A binder for this site on the UPF0033 domain-containing protein from Methanoculleus has to cover a surface where oily and charged side chains lie close together. Burying the first kind is generally favorable, whereas burying the second costs hydration that new polar partners must repay. The binder here is a nanobody of 116 residues.

Target sequence: MYADLTADCIGACEAPMLIVKEMFGRLKKGQVLQVETDKPGVVQDVTSWAESQGFSIEEQLKNAGVTTLYIRKTAEWSEEQEKTVQTAEQRR

Starting nanobody: QVQLQESGGGLVQAGGSLRLSCVASGRTSDIFVMVWFRQAPGKERKFVAAIAELGTGEAESVKGRFTISRDNAKNTVHLQMNSLKPEDTAVYYCHSRDLYSSKHYWGKGTQVTVSS

Here is the predicted structure of the unmutated complex.
Amino acid sequence: MYADLTADCIGACEAPMLIVKEMFGRLKKGQVLQVETDKPGVVQDVTSWAESQGFSIEEQLKNAGVTTLYIRKTAEWSEEQEKTVQTAEQRR
Amino acid sequence: QVQLQESGGGLVQAGGSLRLSCVASGRTSDIFVMVWFRQAPGKERKFVAAIAELGTGEAESVKGRFTISRDNAKNTVHLQMNSLKPEDTAVYYCHSRDLYSSKHYWGKGTQVTVSS
């Protein structure tokens, strides 16, 4: 499947949600982020986040221990909206 | 095409503070995240802290003691290290990623030594 950006989180990928969210925020509505990871925890976190925001997981593939997710930006979302939420959470 | 240069390392007593800097130069327009890693002798390289437009992240072992910040006017990232412990002794590396090409850039590292 085609993707506009790719978040490579295979191997030594630390702070994966920051990387995924940062790249996703740079997409226009309707564009797709490909996420590649060998970490089940990353798959779970990315999936939960996308569902909570109303984004479509268009495809999920697994090959040789690497999971590939295709996430479409189906709703308005921006780095400014995420910064506001993230700051409020950190203040708690 | 991106060069990363660390500075600010040195020898400090336990409980002390240091401030590391990483200056990015070259074609930095597509760099979207700046990361500090550290590596102690005989150990694997470990994540310390990261900063991007959306915010920051820190390893649990340094949370509350280290603060990462960015000066966009100078393409410079800082790591303020407080309440230093001997366990923080390591070479600290600056690292970044290119948004489109998936290229990774590494600095040469700066030594931090925390004595008892």

All structures here are models, and every verdict on binding comes from a calculation on the interface, not from a measurement. Numbering runs sequentially along each chain, without an antibody scheme. Each mutant carries swaps in the nanobody and is compared with the template, the best design up to that point.

At the outset, the binder's Phe32 in CDR1 rests on the target's helical Ile19, Glu22 and Met23. CDR2 lies against the target's Leu18 and Glu22, CDR3 reaches its strand residues Leu5 and Asp8, and framework phenylalanines 37 and 47 cover its loop around Glu14.

## Position 57

Changing glycine 57 to lysine in CDR2 is predicted to improve binding. Glycine has no steady contact, whereas lysine packs on the target's Ala15. Its long side chain probably adds buried surface, and its charge may suit the neighboring Glu14. This mutant becomes the template.

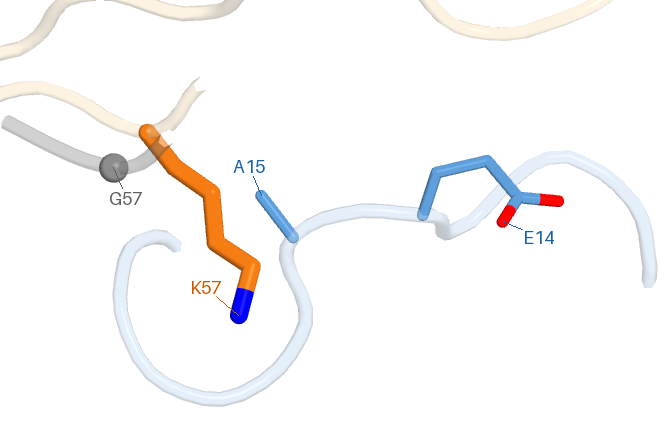
Glycine 57 to lysine near the target's Glu14 and Ala15, with the old side chain gray, the new one orange and target residues blue. In every panel, a dashed line is a polar contact in that particular model; the text follows the consensus of the predictions, so the two can differ.

## Position 55

Swapping glycine 55 to proline is expected to hurt. Proline gains packing on the target's Glu79, but the binder's Leu54 loses its backbone hydrogen bond to Glu22 and its contact with Lys21, while Glu53 loses a salt bridge to the target's Lys83. The rigid ring may distort CDR2. The template is retained.

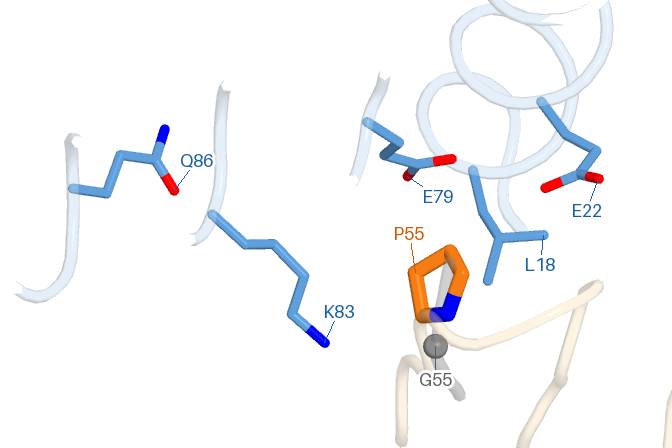
Glycine 55 to proline, with the target's Leu18, Glu22, Glu79 and Lys83.

## Positions 33 and 54

Together, valine 33 to isoleucine and leucine 54 to histidine are predicted to strengthen binding. Isoleucine reaches the target's Leu18 and Ile19, which valine does not steadily touch. Histidine gives up some of leucine's packing but keeps the backbone hydrogen bond to the target's Glu22, adding another to Lys83 and a side-chain bond to Glu22. The binder's Glu53 switches its salt bridge from Lys83 to Arg26. Either swap could account for the gain, and both are carried forward.

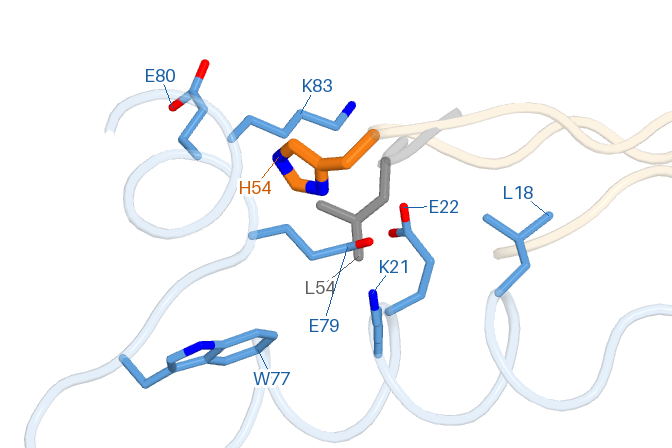
Leucine 54 to histidine among the target's Lys21, Glu22, Glu79 and Lys83.

## Position 50

The swap of alanine 50 to phenylalanine is predicted to impair binding severely. Alanine only grazes the target's Ala15 and Leu18, and the mutant cannot be placed reliably on the target. There is probably too little room for a ring, so alanine stays.

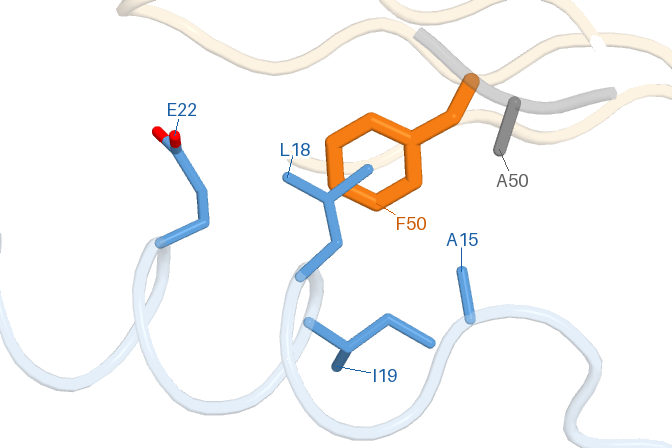
Alanine 50 to phenylalanine beside the target's Ala15, Leu18 and Ile19.

## Positions 32 and 54

Combining phenylalanine 32 to tyrosine with histidine 54 to tyrosine is expected to hurt badly. Tyr32 keeps the same partners, though its hydroxyl may be poorly accommodated there. Tyr54 lacks histidine's side-chain bond to the target's Glu22 and backbone bond to Lys83, and the binder's Glu53 loses its bridge to Arg26. The blame cannot be divided, and neither swap is kept.

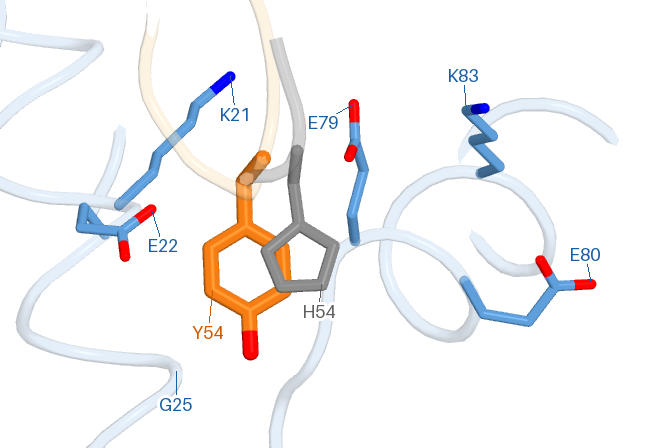
Histidine 54 to tyrosine, with the target's Glu22, Gly25, Glu79 and Lys83.

## Positions 54 and 97

Returning histidine 54 to leucine while changing arginine 97 to glutamine in CDR3 is predicted to weaken binding. Glutamine preserves the hydrogen bond to the backbone of the target's Asp8, but leucine keeps only one of histidine's hydrogen bonds. The binder also loses the Ile33 contact with Leu18 and the Glu53 bridge to Arg26. New bonds from its Lys57 and His104 apparently do not compensate, and the template stands.

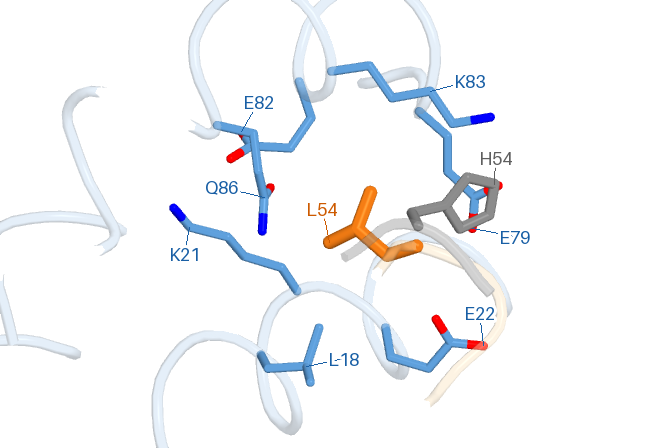
Histidine 54 to leucine near the target's Leu18, Lys21, Glu22 and Glu79.

## Positions 52 and 99

With alanine 52 to arginine and leucine 99 to phenylalanine, binding is predicted to weaken sharply. In the template, alanine fits against the target's Leu18 and Glu22, and leucine against Leu5, Met23 and Arg26. The discarded mutant yields no dependable complex, so crowding at either position is only an inference.

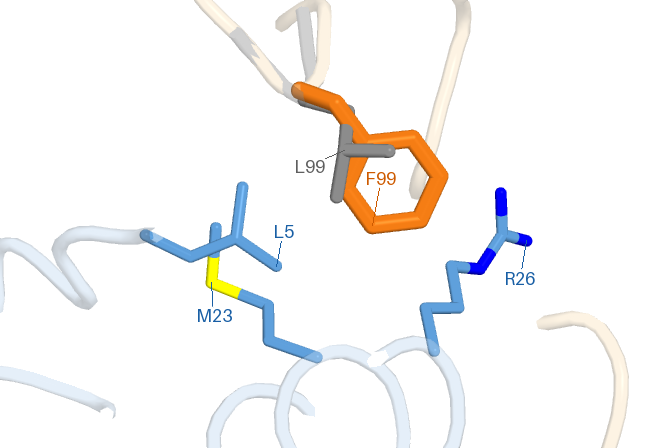
Leucine 99 to phenylalanine, laid onto the earlier design's pose, with the target's Leu5, Met23 and Arg26.

## Position 53

On its own, glutamate 53 to isoleucine is predicted to impair binding. The swap removes a like-charge approach to the target's Glu22 and gains a backbone hydrogen bond to it, but sacrifices the salt bridge to Arg26. In this template the attraction seems to outweigh the repulsion, and glutamate remains.

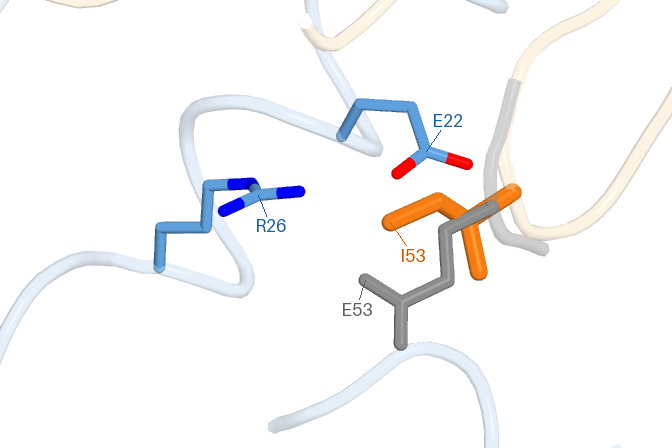
Glutamate 53 to isoleucine, with the target's Glu22 and Arg26.

## Position 56

Threonine 56 to asparagine is expected to leave binding essentially unchanged. Both residues merely brush the target's Leu18, suggesting a peripheral position. The binder's Lys57 gains a hydrogen bond to the backbone of Glu14 without evident benefit, and the swap is not adopted.

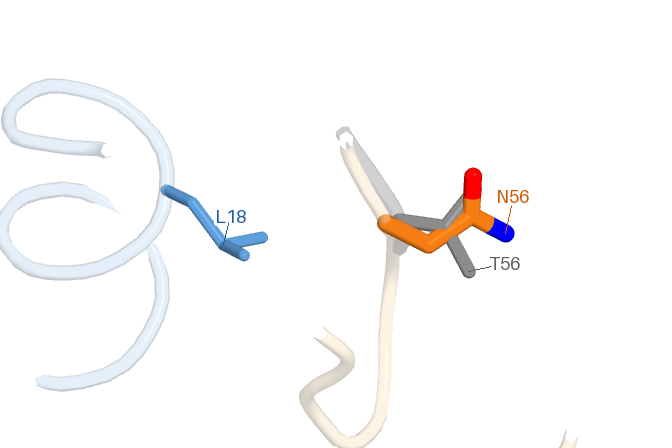
Threonine 56 to asparagine beside the target's Leu18.

## Positions 52, 55 and 99

A mutant combining alanine 52 to histidine, glycine 55 to glutamine and leucine 99 to valine is expected to hurt binding greatly. Its placement is too uncertain for contacts to be read. Added bulk in CDR2 could obstruct the target's helix near Leu18 and Glu22, or valine could fall short of Leu5 and Met23. All three swaps are dropped.

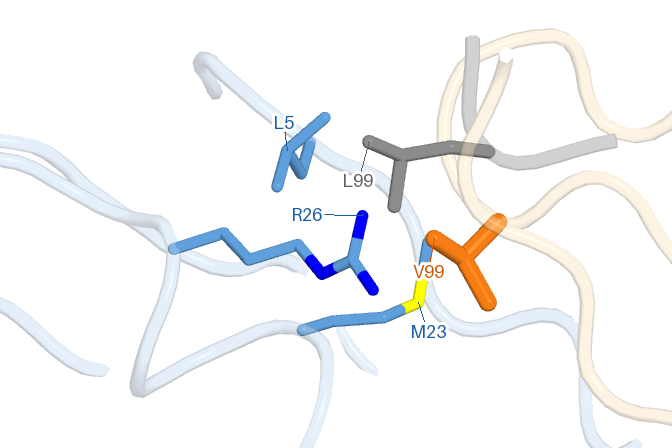
Leucine 99 to valine, laid onto the earlier design's pose, with the target's Leu5, Met23 and Arg26.

## Positions 32 and 97

Pairing phenylalanine 32 to tryptophan with arginine 97 to glycine is predicted to impair binding heavily. No trustworthy pose emerges. Tryptophan may be too large for the patch at the target's Ile19 and Met23, while glycine removes the side chain that reaches toward Asp8. The template is unchanged.

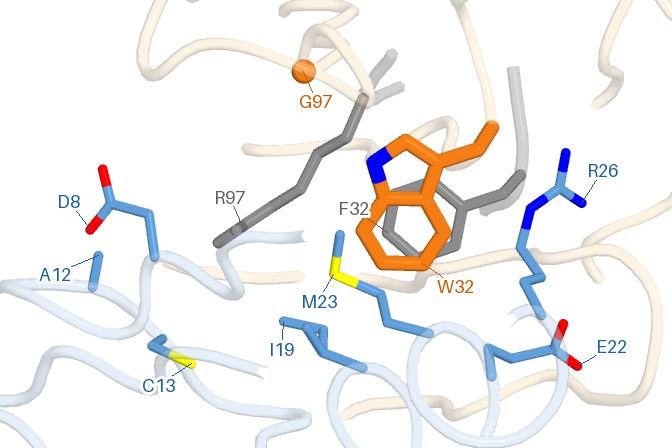
Phenylalanine 32 to tryptophan and arginine 97 to glycine, with the target's Asp8, Ile19, Glu22 and Met23.

## Positions 50 and 52

Alanine 50 to methionine, made with alanine 52 to lysine, is predicted to weaken binding drastically. Both alanines face the target's Leu18, and the mutant finds no well-defined position. As with the earlier enlargements here, lack of space is a plausible cause. Both alanines are retained.

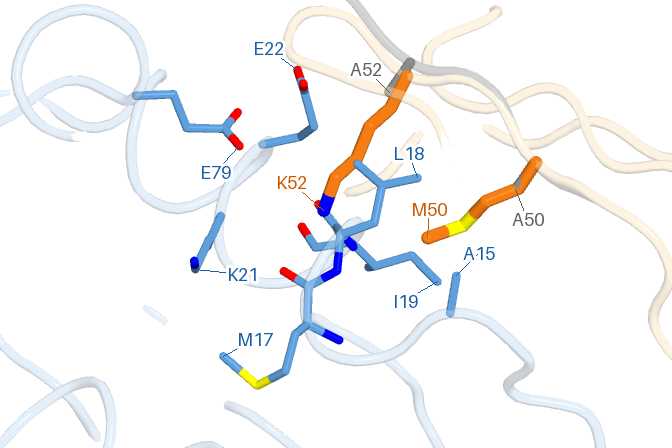
Alanine 50 to methionine and alanine 52 to lysine, laid onto the earlier design's pose, near the target's Ala15, Leu18 and Glu22.

## Positions 97 and 99

Two conservative swaps, arginine 97 to lysine and leucine 99 to methionine, are together expected to hurt. Methionine keeps all of leucine's partners. Lysine packs on the target's Ile19 but loses the hydrogen bond to the Asp8 backbone. That loss may matter, although methionine's flexibility could also carry a cost. Neither is carried forward.

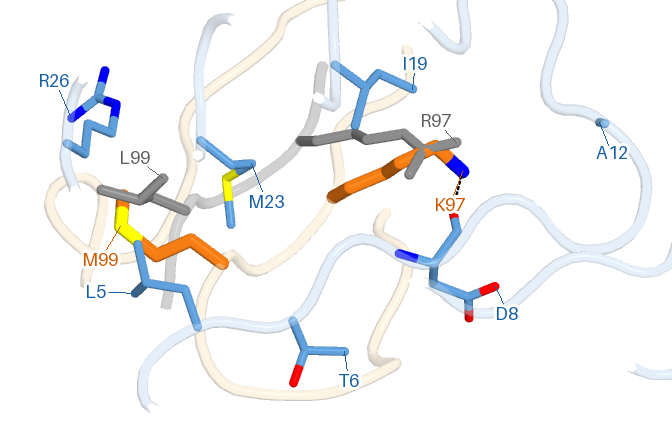
Arginine 97 to lysine and leucine 99 to methionine, with the target's Leu5, Asp8, Ile19 and Met23.

## Positions 54, 55 and 58

Binding is predicted to be far weaker with histidine 54 to leucine, glycine 55 to serine and glutamate 58 to tyrosine. Serine adds hydrogen bonds to the target's Glu22, but leucine retains only its backbone bond there, and the binder's Ile33 leaves Ile19. Position 58 has no steady contact either way. The losses probably outweigh serine's bonds, and the mutant is set aside.

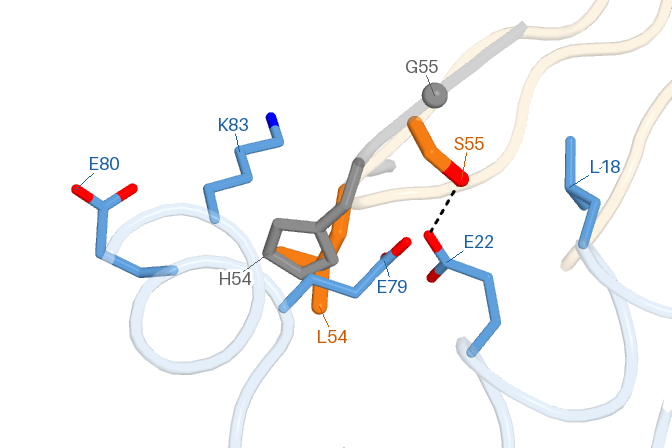
Histidine 54 to leucine and glycine 55 to serine, with the target's Glu22, Glu79 and Lys83.

## Positions 53, 56 and 97

The combination of glutamate 53 to asparagine, threonine 56 to valine and arginine 97 to methionine is predicted to impair binding. Asparagine contacts the target's Glu22 but cannot form the salt bridge to Arg26, and methionine loses the bond to Asp8. Valine, like threonine, hardly meets Leu18. The two lost polar links offer the likeliest explanation, and the template persists.

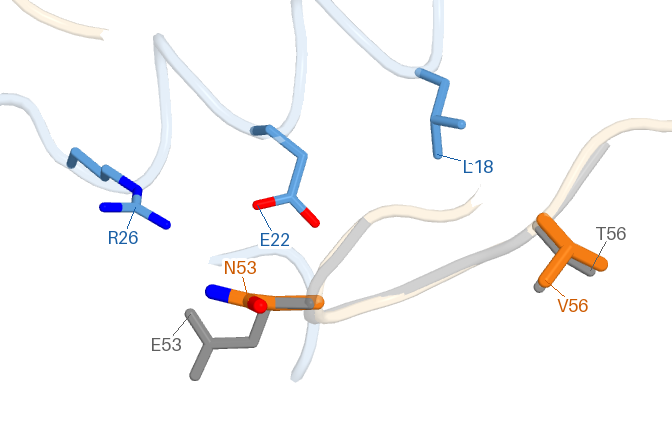
Glutamate 53 to asparagine and threonine 56 to valine, with the target's Leu18, Glu22 and Arg26.

## Positions 32 and 99

Changing phenylalanine 32 to leucine and leucine 99 to glycine is expected to hurt substantially. Leu32 still meets the target's Ile19 and Met23 but not Glu22, while glycine gives up the packing on Leu5, Met23 and Arg26. The binder's Glu53 also loses its salt bridge. The hydrophobic patch is probably left underfilled, and neither swap is kept.

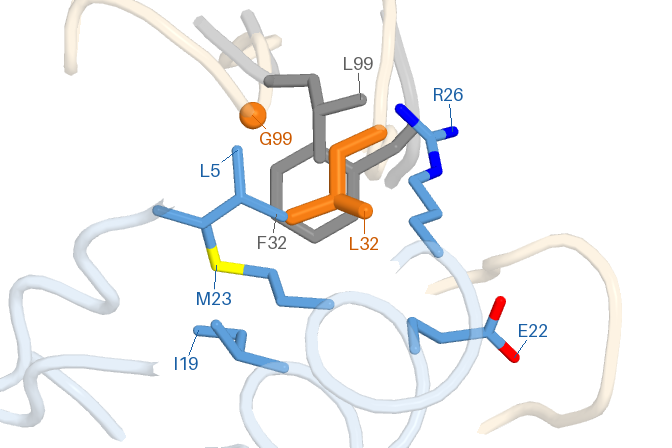
Phenylalanine 32 to leucine and leucine 99 to glycine, with the target's Leu5, Ile19, Glu22, Met23 and Arg26.

## Positions 56 and 100

Threonine 56 to histidine together with tyrosine 100 to arginine is predicted to improve binding. Histidine only skims the target's Leu18, and arginine has less contact with Leu5 than tyrosine does. Elsewhere, the binder's Asp30 and Ile31 engage the target's Arg26 and Leu99 reaches Ile19, while Phe32 loses its packing. These mixed changes do not clearly explain the gain, but the mutant becomes the template.

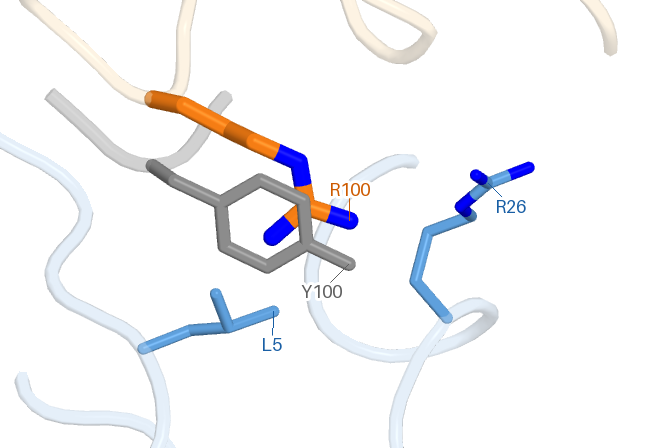
Tyrosine 100 to arginine near the target's Leu5 and Arg26.

## Positions 29, 58 and 98

The swaps serine 29 to aspartate, glutamate 58 to tyrosine and aspartate 98 to serine are jointly expected to help. None of these positions steadily touches the target, before or after. The binder's Phe32 returns to Ile19, Glu22 and Met23, while its Asp30 and Ile31 release Arg26 and its Phe37 releases Glu14. The effect is presumably indirect, perhaps through loop shape or charge. All three are kept.

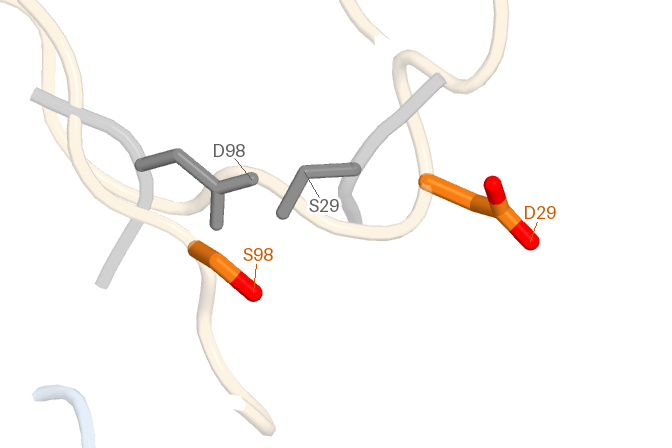
Serine 29 to aspartate and aspartate 98 to serine, with no target residue close enough to be drawn.

## What the site asks of a binder

This last mutant is the best overall, with a confidently modelled interface and much stronger predicted binding than the starting nanobody.

Final nanobody: QVQLQESGGGLVQAGGSLRLSCVASGRTDDIFIMVWFRQAPGKERKFVAAIAEHGHKYAESVKGRFTISRDNAKNTVHLQMNSLKPEDTAVYYCHSRSLRSSKHYWGKGTQVTVSS

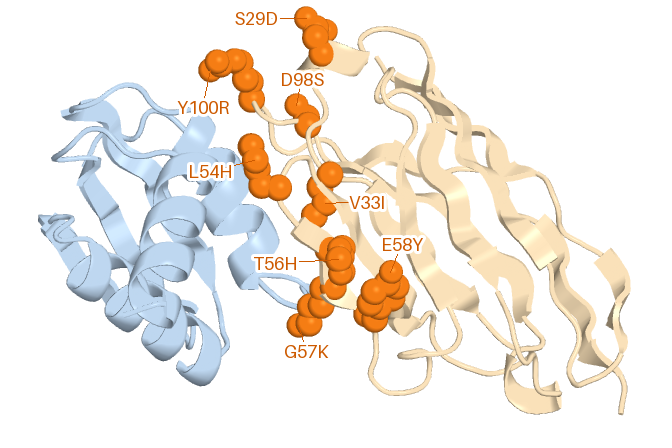
The final complex, with the target pale blue, the binder pale orange and side chains that differ from the start shown as orange spheres.

The predictions favor a closely fitted hydrophobic center, with the binder's Phe32, Ile33 and Leu99 covering the target's Leu5, Leu18, Ile19 and Met23. Around it they favor polar partners: His54 bonding to the target's Glu22, Glu79, Glu80 and Lys83, Lys57 at Glu14 and Ala15, and Arg97 reaching the Asp8 backbone. The binder's Phe47 also covers Glu14. Glutamate is preferred to isoleucine at position 53, although its bridge to Arg26 is absent from the final model.

The predictions argue against enlarging the binder's Ala50 or Ala52, putting proline at 55, or replacing Phe32, Arg97 or Leu99. Of these warnings, only phenylalanine at 50 and proline at 55 rest on single swaps, so the others are less certain. Position 56 appears tolerant, while the center seems to need side chains that fill the space without crowding the target's helix.